# Editing a nanobody against an HD domain-containing protein

Our target was an HD domain-containing protein from Eubacteriales, possibly just one domain of it: MDKLLDLTRDFDAAKAAFEAYLDEYDRADDKIHLKIVHTYGVVDASEDIARRMGLDEEDVQLAKVIGLLHDIGRFEQIRRFDSFEPGTM

Our starting binder was this nanobody, numbered sequentially along its chain: EVQLVESGGGLVQAGESLRLSCAASGSTFSVIAFGWYRQPPGKQREGVAAILSFVLPTYAESVKGRFAISKANAKNTVYLQMNSLRPEDTAVYYCKVLGISGEYWGQGTQVTVSS

A model of the two together, with the target as the first chain:
Amino acid sequence: MDKLLDLTRDFDAAKAAFEAYLDEYDRADDKIHLKIVHTYGVVDASEDIARRMGLDEEDVQLAKVIGLLHDIGRFEQIRRFDSFEPGTM
Amino acid sequence: EVQLVESGGGLVQAGESLRLSCAASGSTFSVIAFGWYRQPPGKQREGVAAILSFVLPTYAESVKGRFAISKANAKNTVYLQMNSLRPEDTAVYYCKVLGISGEYWGQGTQVTVSS
């Protein structure tokens, strides 16, 4: 057990915070759901790339946290502008 | 290059509150997270709270429900609101910023909580 985990590189803590943040959004909405799936897909890809590069566990955790956060602003954008998006709705 | 200026520390009695500030200046475009750390007397430095992408607060278990990290309306400033302070919260508190180019630390601010 790591006693001094850096909260900025602690993927489990970041994921818990992210899931709590998502509680404000309708996860059954198609655009929100797709963004969640995409986000976790990027997390998995970032982990895979970091491990193939031979990075240590601290940097693998950082790569996953960056992947989790990469598009976080899109959830609020989708909620606020979903009914006003141009083009085919 | 990021420079961090911490403020708000001091001497308080148990049960009181303090608010710490961390102002970042310089090239802050690539900031991933701000973190607060503390070093109690004679102990290793430990994580207290972080705010990821300015929107996702995370906390150490020992401070959940008592401390709150938030972003100021001013650019690149975060606060740590510390309520219901206990003597075991006595420590030097450090701000850290995590950017794409590296990590930057403040000089620290002393918080002393007397019983």

The site had two faces. One was a target loop near the N terminus, where D6, L7, T8 and R9 met the binder's CDR1, CDR3 and framework. The other was a largely hydrophobic helical surface, where the target's A17, F18, Y21, L69 and I72 met the binder's CDR2.

Every structure and binding effect I describe came from a computer prediction, not a laboratory test. A script chose the edits, making each mutant from the running best.

## 1. A50M+P57S+T58V

We began in CDR2, where A50 lay against the target's L7, P57 grazed its A17, and T58 rested on its A13. With A50M+P57S+T58V, the binder was predicted to hold the target about as firmly, so the start remained the running best.

M50 and V58 both met the target's L7, while S57 found no steady partner. The pose shifted, and binder I32 gained the target's L69 and H70 as binder L56 lost its F18. Gains and losses probably cancelled.

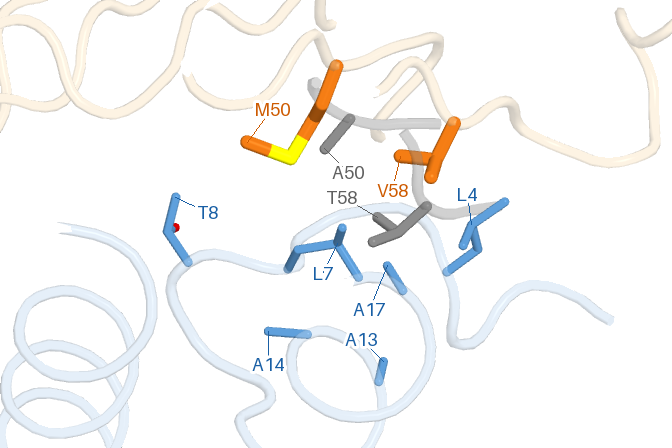
T58V and A50M near target L7, T8 and A13, with old side chains gray, new ones orange and target residues blue. Dashes in these pictures mark polar contacts in a single prediction; the text follows the consensus of the predictions, so the two can differ.

## 2. A33Q+L98N+G102S

In CDR1, A33 sat against the target's T8. In CDR3, L98 brushed the target's T8, R9 and L62, and G102 had no steady contact. With A33Q+L98N+G102S, the modelled binder appeared to bind more tightly, and this became the running best.

Q33 kept that T8 contact and hydrogen-bonded to the backbone of target L5 and L7. N98 touched the loop only lightly, and S102 stayed clear. The pose shifted, costing binder E103 its salt bridge to target R9. An amide suits exposed backbone, so I suspect the glutamine helped, though no mutant isolated it.

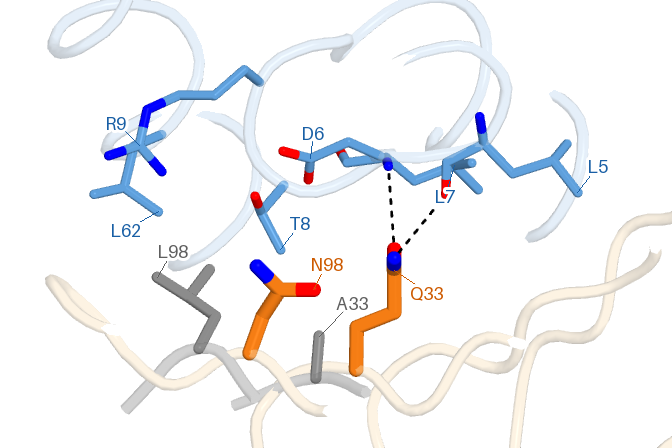
A33Q and L98N beside target L5 through R9 and L62.

## 3. Q33Y+S53Y

Q33 now gripped the target's loop backbone, and S53, in CDR2, lay against the target's L69. Once Q33Y+S53Y was in the sequence, predicted affinity was far lower.

No reliable complex emerged, so there were no new contacts to read. Tyrosine may have been too bulky at either position, and it could not readily copy the glutamine's hydrogen bonds.

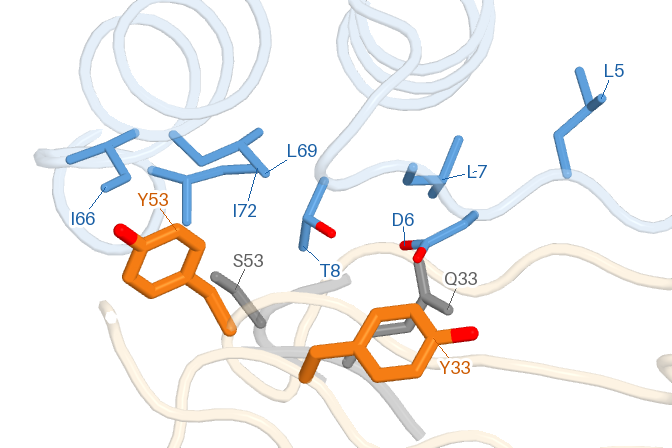
Q33Y and S53Y with target L5 through T8, I66, L69 and I72.

## 4. L52N+P57L+N98H

The binder's L52 nestled among target L7, A14 and L69. Its P57 skimmed target A17, and its N98 skimmed target D6 and T8. It seemed that L52N+P57L+N98H left computed affinity far lower.

The binder's placement became uncertain. Burying a polar asparagine among hydrophobic neighbors was a plausible cost, but the other edits may have contributed.

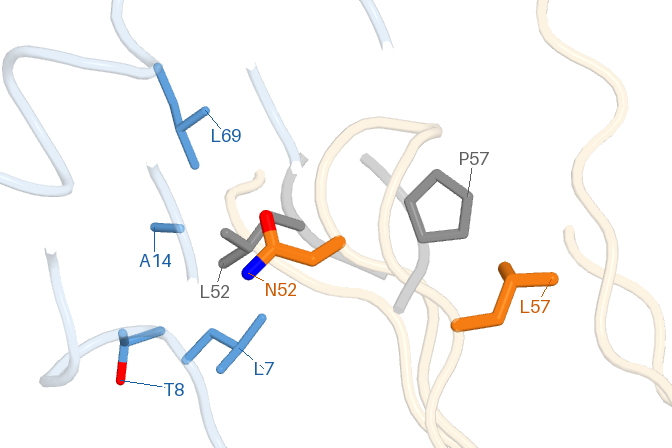
L52N and P57L near target L7, T8, A14 and L69.

## 5. A50R+P57V

In the running best, A50 only just reached the target's L5, and P57 its A17. With A50R+P57V, the binder was predicted to hold the target less firmly, and we kept neither edit.

R50 hydrogen-bonded to the backbone of target L5 and leaned on L7, while V57 stayed peripheral. Binder Q33 and N98 gained bonds to target D6, but Q33 lost L5 and binder L56 lost target I72. Perhaps the arginine displaced an existing bond and disturbed the hydrophobic fit.

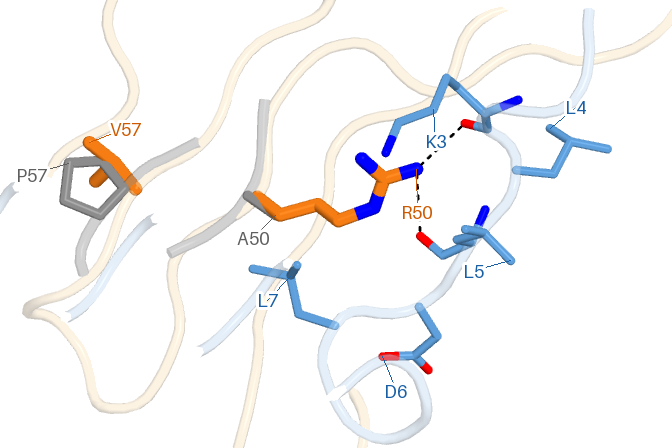
A50R and P57V beside target K3 through L7.

## 6. S30D+S53L+N98Q

S30, in CDR1, had no steady partner, S53 touched the target's L69, and N98 lightly met its D6 and T8. With S30D+S53L+N98Q, the modelled binder appeared to bind far less tightly.

The prediction settled on no dependable arrangement. Leucine might seem a natural neighbor for the target's L69, but there may have been room only for something small.

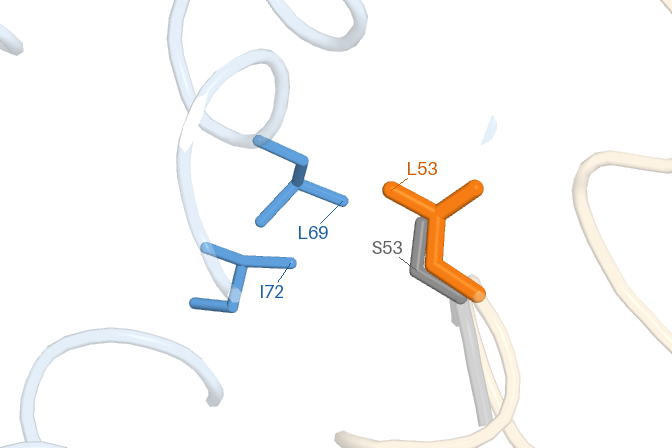
S53L next to target L69 and I72.

## 7. L52I+S53I+N98G

Binder L52 and S53 both contacted target L69, with L52 also reaching L7 and A14, while N98 hovered by the target's loop. Once L52I+S53I+N98G was in the sequence, expected affinity was far lower.

The complex was too uncertain to interpret. Isoleucine branches close to the backbone, and two in succession could have distorted CDR2, though I cannot exclude the glycine.

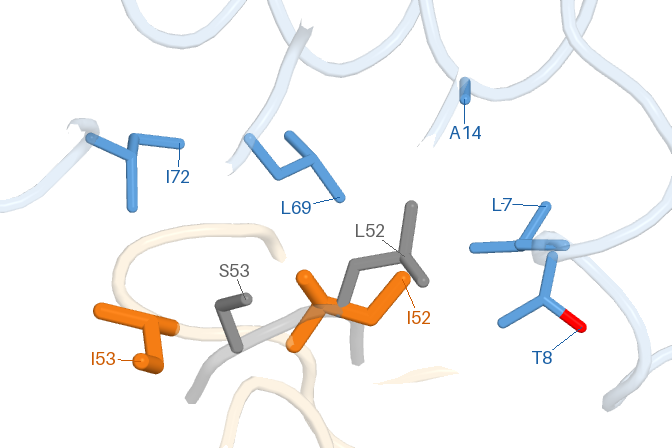
L52I and S53I near target L7, T8, A14, L69 and I72.

## 8. I32D+S53F+L56F

Binder I32 rested on target T8, and S53 on target L69. Binder L56 filled the hollow formed by the target's A17, F18, Y21, L69 and I72. It seemed that I32D+S53F+L56F left predicted affinity far lower.

No trustworthy binding mode remained. The rings may have overfilled the helical surface, and the aspartate put a charge where a hydrophobic contact had been.

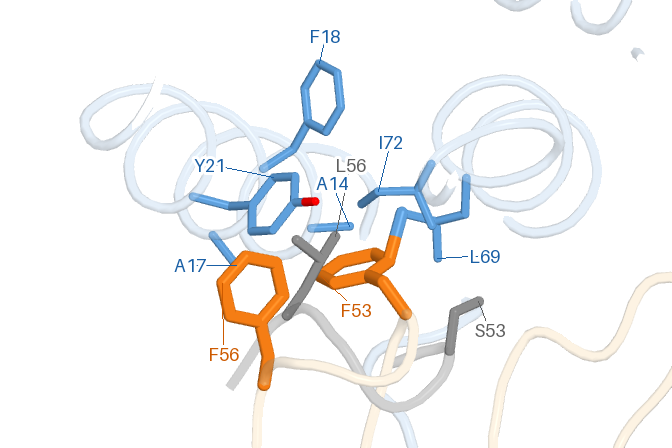
L56F and S53F with target A14, A17, F18, Y21, L69 and I72.

## 9. L52F+L56Y

This mutant changed only the two CDR2 leucines, which flanked the target's L69. With L52F+L56Y, the binder was predicted to hold the target far less firmly.

It had no well-defined position on the target. Both replacements were still fairly hydrophobic, so size and shape were the likelier problem at one or both positions.

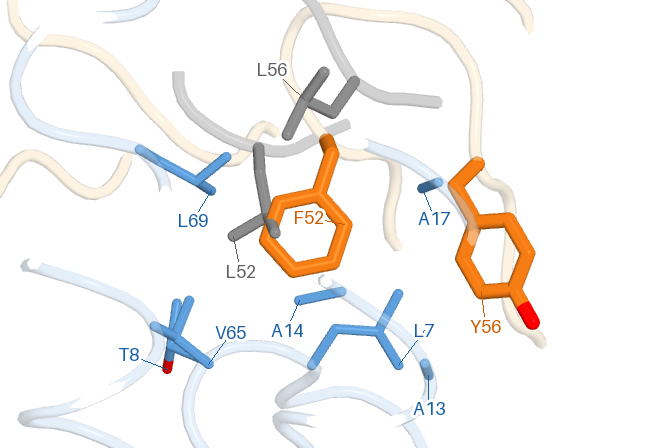
L52F and L56Y near target L7, A14, A17, V65 and L69.

## 10. Q33W+L52Y+L56W

Here the edits replaced the glutamine bonded to the target's loop and both leucines seated against its helices. With Q33W+L52Y+L56W, the modelled binder appeared to bind far less tightly.

Its docking was unresolved. Large aromatics probably crowded the interface while removing the amide's hydrogen bonds.

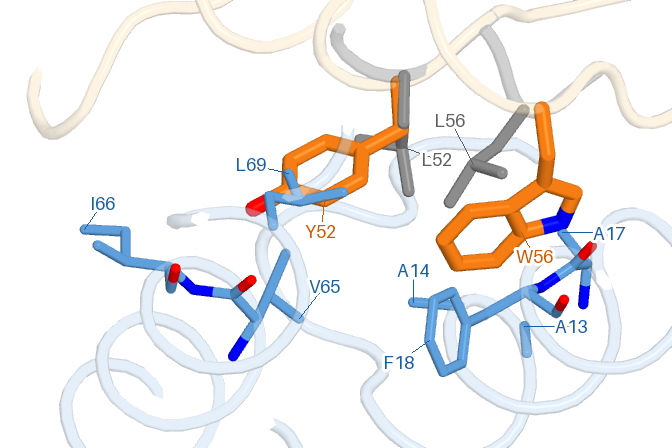
L52Y and L56W, laid onto the earlier design's pose, near target A14, A17, F18, V65 and L69.

## 11. Q33A+N98L

These edits restored two starting residues, replacing Q33, bonded to the backbone of target L5 and L7, and N98, which grazed target D6 and T8. Once Q33A+N98L was in the sequence, predicted affinity was far lower.

The earlier gain therefore seemed to need Q33, N98 or both. Yet this mutant could not be placed reliably, although it differed from the start only by G102S. The contacts did not explain that.

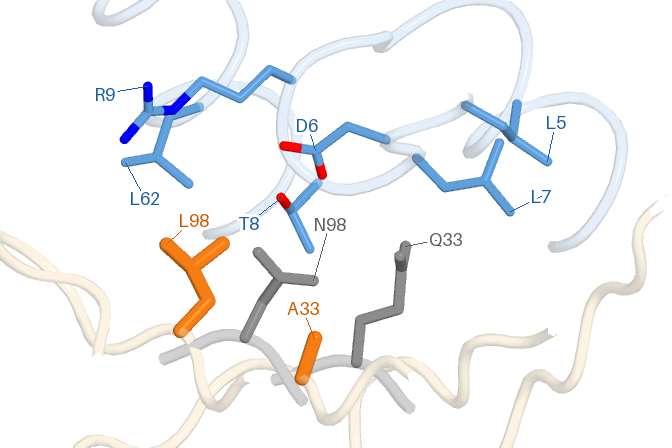
Q33A and N98L beside target L5 through R9 and L62.

## 12. S30D+N98R

Binder S30 still lacked a partner, and N98 made only glancing contact with target D6 and T8. It seemed that S30D+N98R left computed affinity higher, giving us a new running best.

D30 stayed off the target. R98 lay against target T8, despite the nearby positive charge of R9. Binder Q33 traded the target's L5 backbone for D6, and binder L52 gained target V65. The arginine's reach may have helped, but so might the resettling around it.

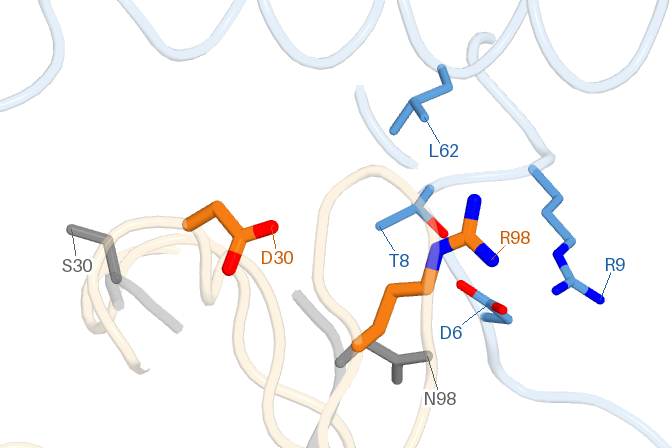
N98R and S30D with target D6, T8, R9 and L62.

## 13. L52Q+V55L

Binder L52 now touched target L7, V65 and L69, while V55 lay against target Y21 and I72. With L52Q+V55L, the binder was predicted to hold the target far less firmly.

No convincing complex formed in the prediction. Glutamine likely suited that greasy pocket poorly, and the longer leucine at 55 may have added crowding.

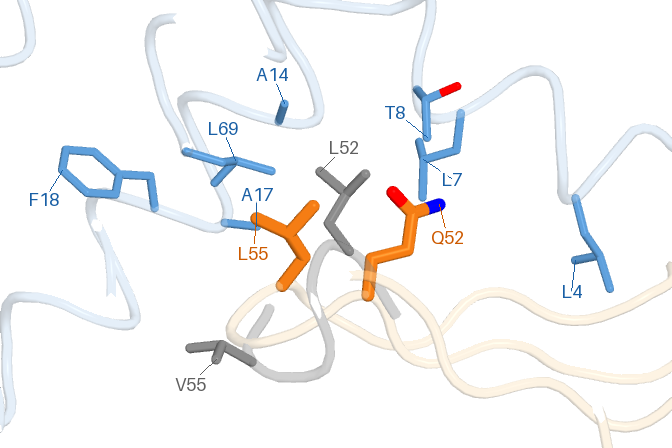
L52Q and V55L near target L7, A14, A17, F18 and L69.

## 14. I32T+S53L+R98M

Binder I32 and R98 both contacted target T8, and S53 brushed target L69 and I72. With I32T+S53L+R98M, the modelled binder appeared to bind far less tightly.

Its orientation was left in doubt. Enlarging S53 again accompanied a large loss, although reduced contact with the target's T8 could also have mattered.

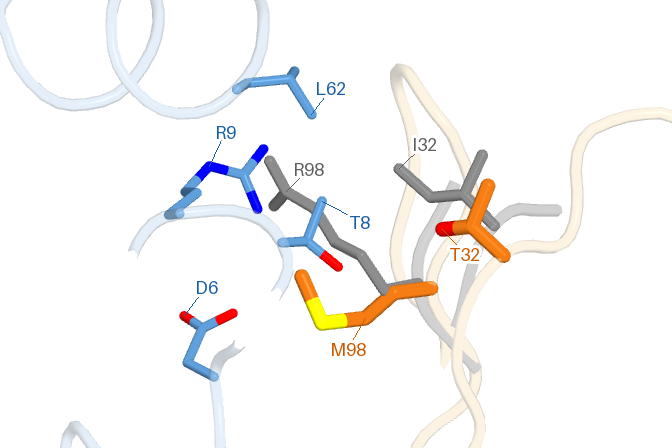
R98M and I32T beside target D6, T8, R9 and L62.

## 15. P57T+T58A

In CDR2, P57 grazed the target's A17, and T58 leaned on its L5 and L7. Once P57T+T58A was in the sequence, predicted affinity was higher, and we carried both edits forward as the running best.

T57 still only skimmed that alanine, and A58 kept just the target's L7. The contacts did not explain the gain. Removing the proline or trimming position 58 may have let CDR2 settle more comfortably.

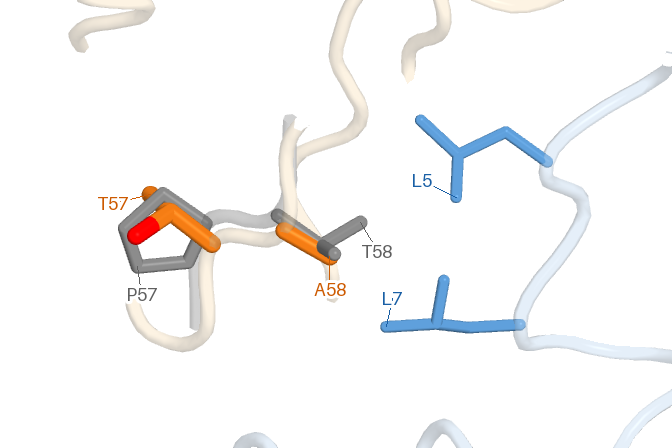
T58A and P57T next to target L5 and L7.

## 16. R98N+S101T

By now binder R98 also hydrogen-bonded to target T8, still close to R9, while S101 had no steady contact. It seemed that R98N+S101T left predicted affinity about where it was, so the running best stood.

N98 bonded to target D6 instead, and T101 stayed clear. Binder K96 lost its salt bridge to D6, but also its uncomfortable proximity to target R9, and binder I100 gained a backbone hydrogen bond with R9. The loop apparently accepted either polar network.

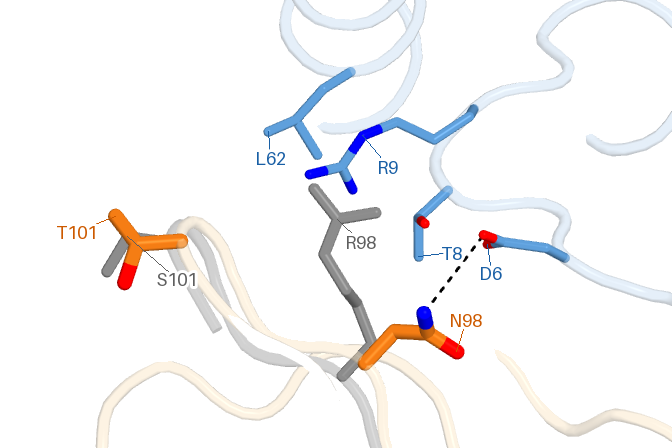
R98N and S101T with target D6, T8, R9 and L62.

## What the predictions favored

The best design came from mutant 15. It carried S30D+A33Q+P57T+T58A+L98R+G102S and was predicted to bind far better than the start, with a confidently modelled interface: EVQLVESGGGLVQAGESLRLSCAASGSTFDVIQFGWYRQPPGKQREGVAAILSFVLTAYAESVKGRFAISKANAKNTVYLQMNSLRPEDTAVYYCKVRGISSEYWGQGTQVTVSS

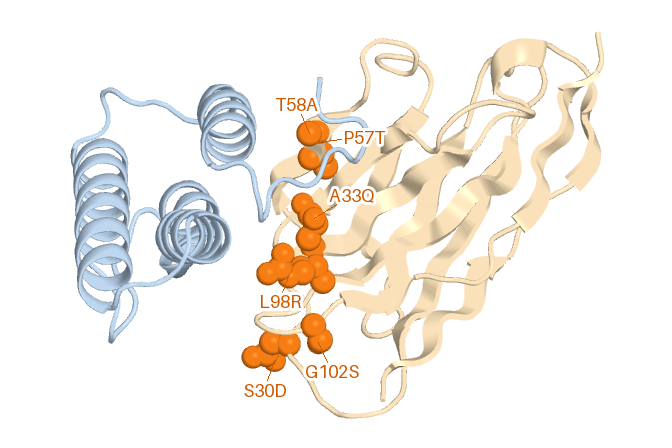
The final complex, with the target pale blue, the binder pale orange and side chains that differ from the start as orange spheres.

On the target's helices, the predictions favored closely fitted aliphatic side chains. Binder L52 met target L7, V65 and L69, binder V55 met Y21 and I72, and binder L56 filled the hollow by F18. Binder I32 covered target I66. Small residues suited binder positions 53 and 58.

Along the target's loop, they favored polar partners. Binder Q33 bonded to target D6 and the L7 backbone, while binder K96 and E103 formed salt bridges with target D6 and R9, respectively. Framework Y37 and G47 secured the backbone of target K3 through L5. Arginine or asparagine served at binder position 98.

The predictions argued against replacing L52, putting aromatics at 33 or 56, enlarging S53, or reducing I32 to a polar residue. Those edits always came with others, so each warning is an inference. Overall, the favored binder kept its leucines snug against the helices and offered hydrogen bonds to the loop.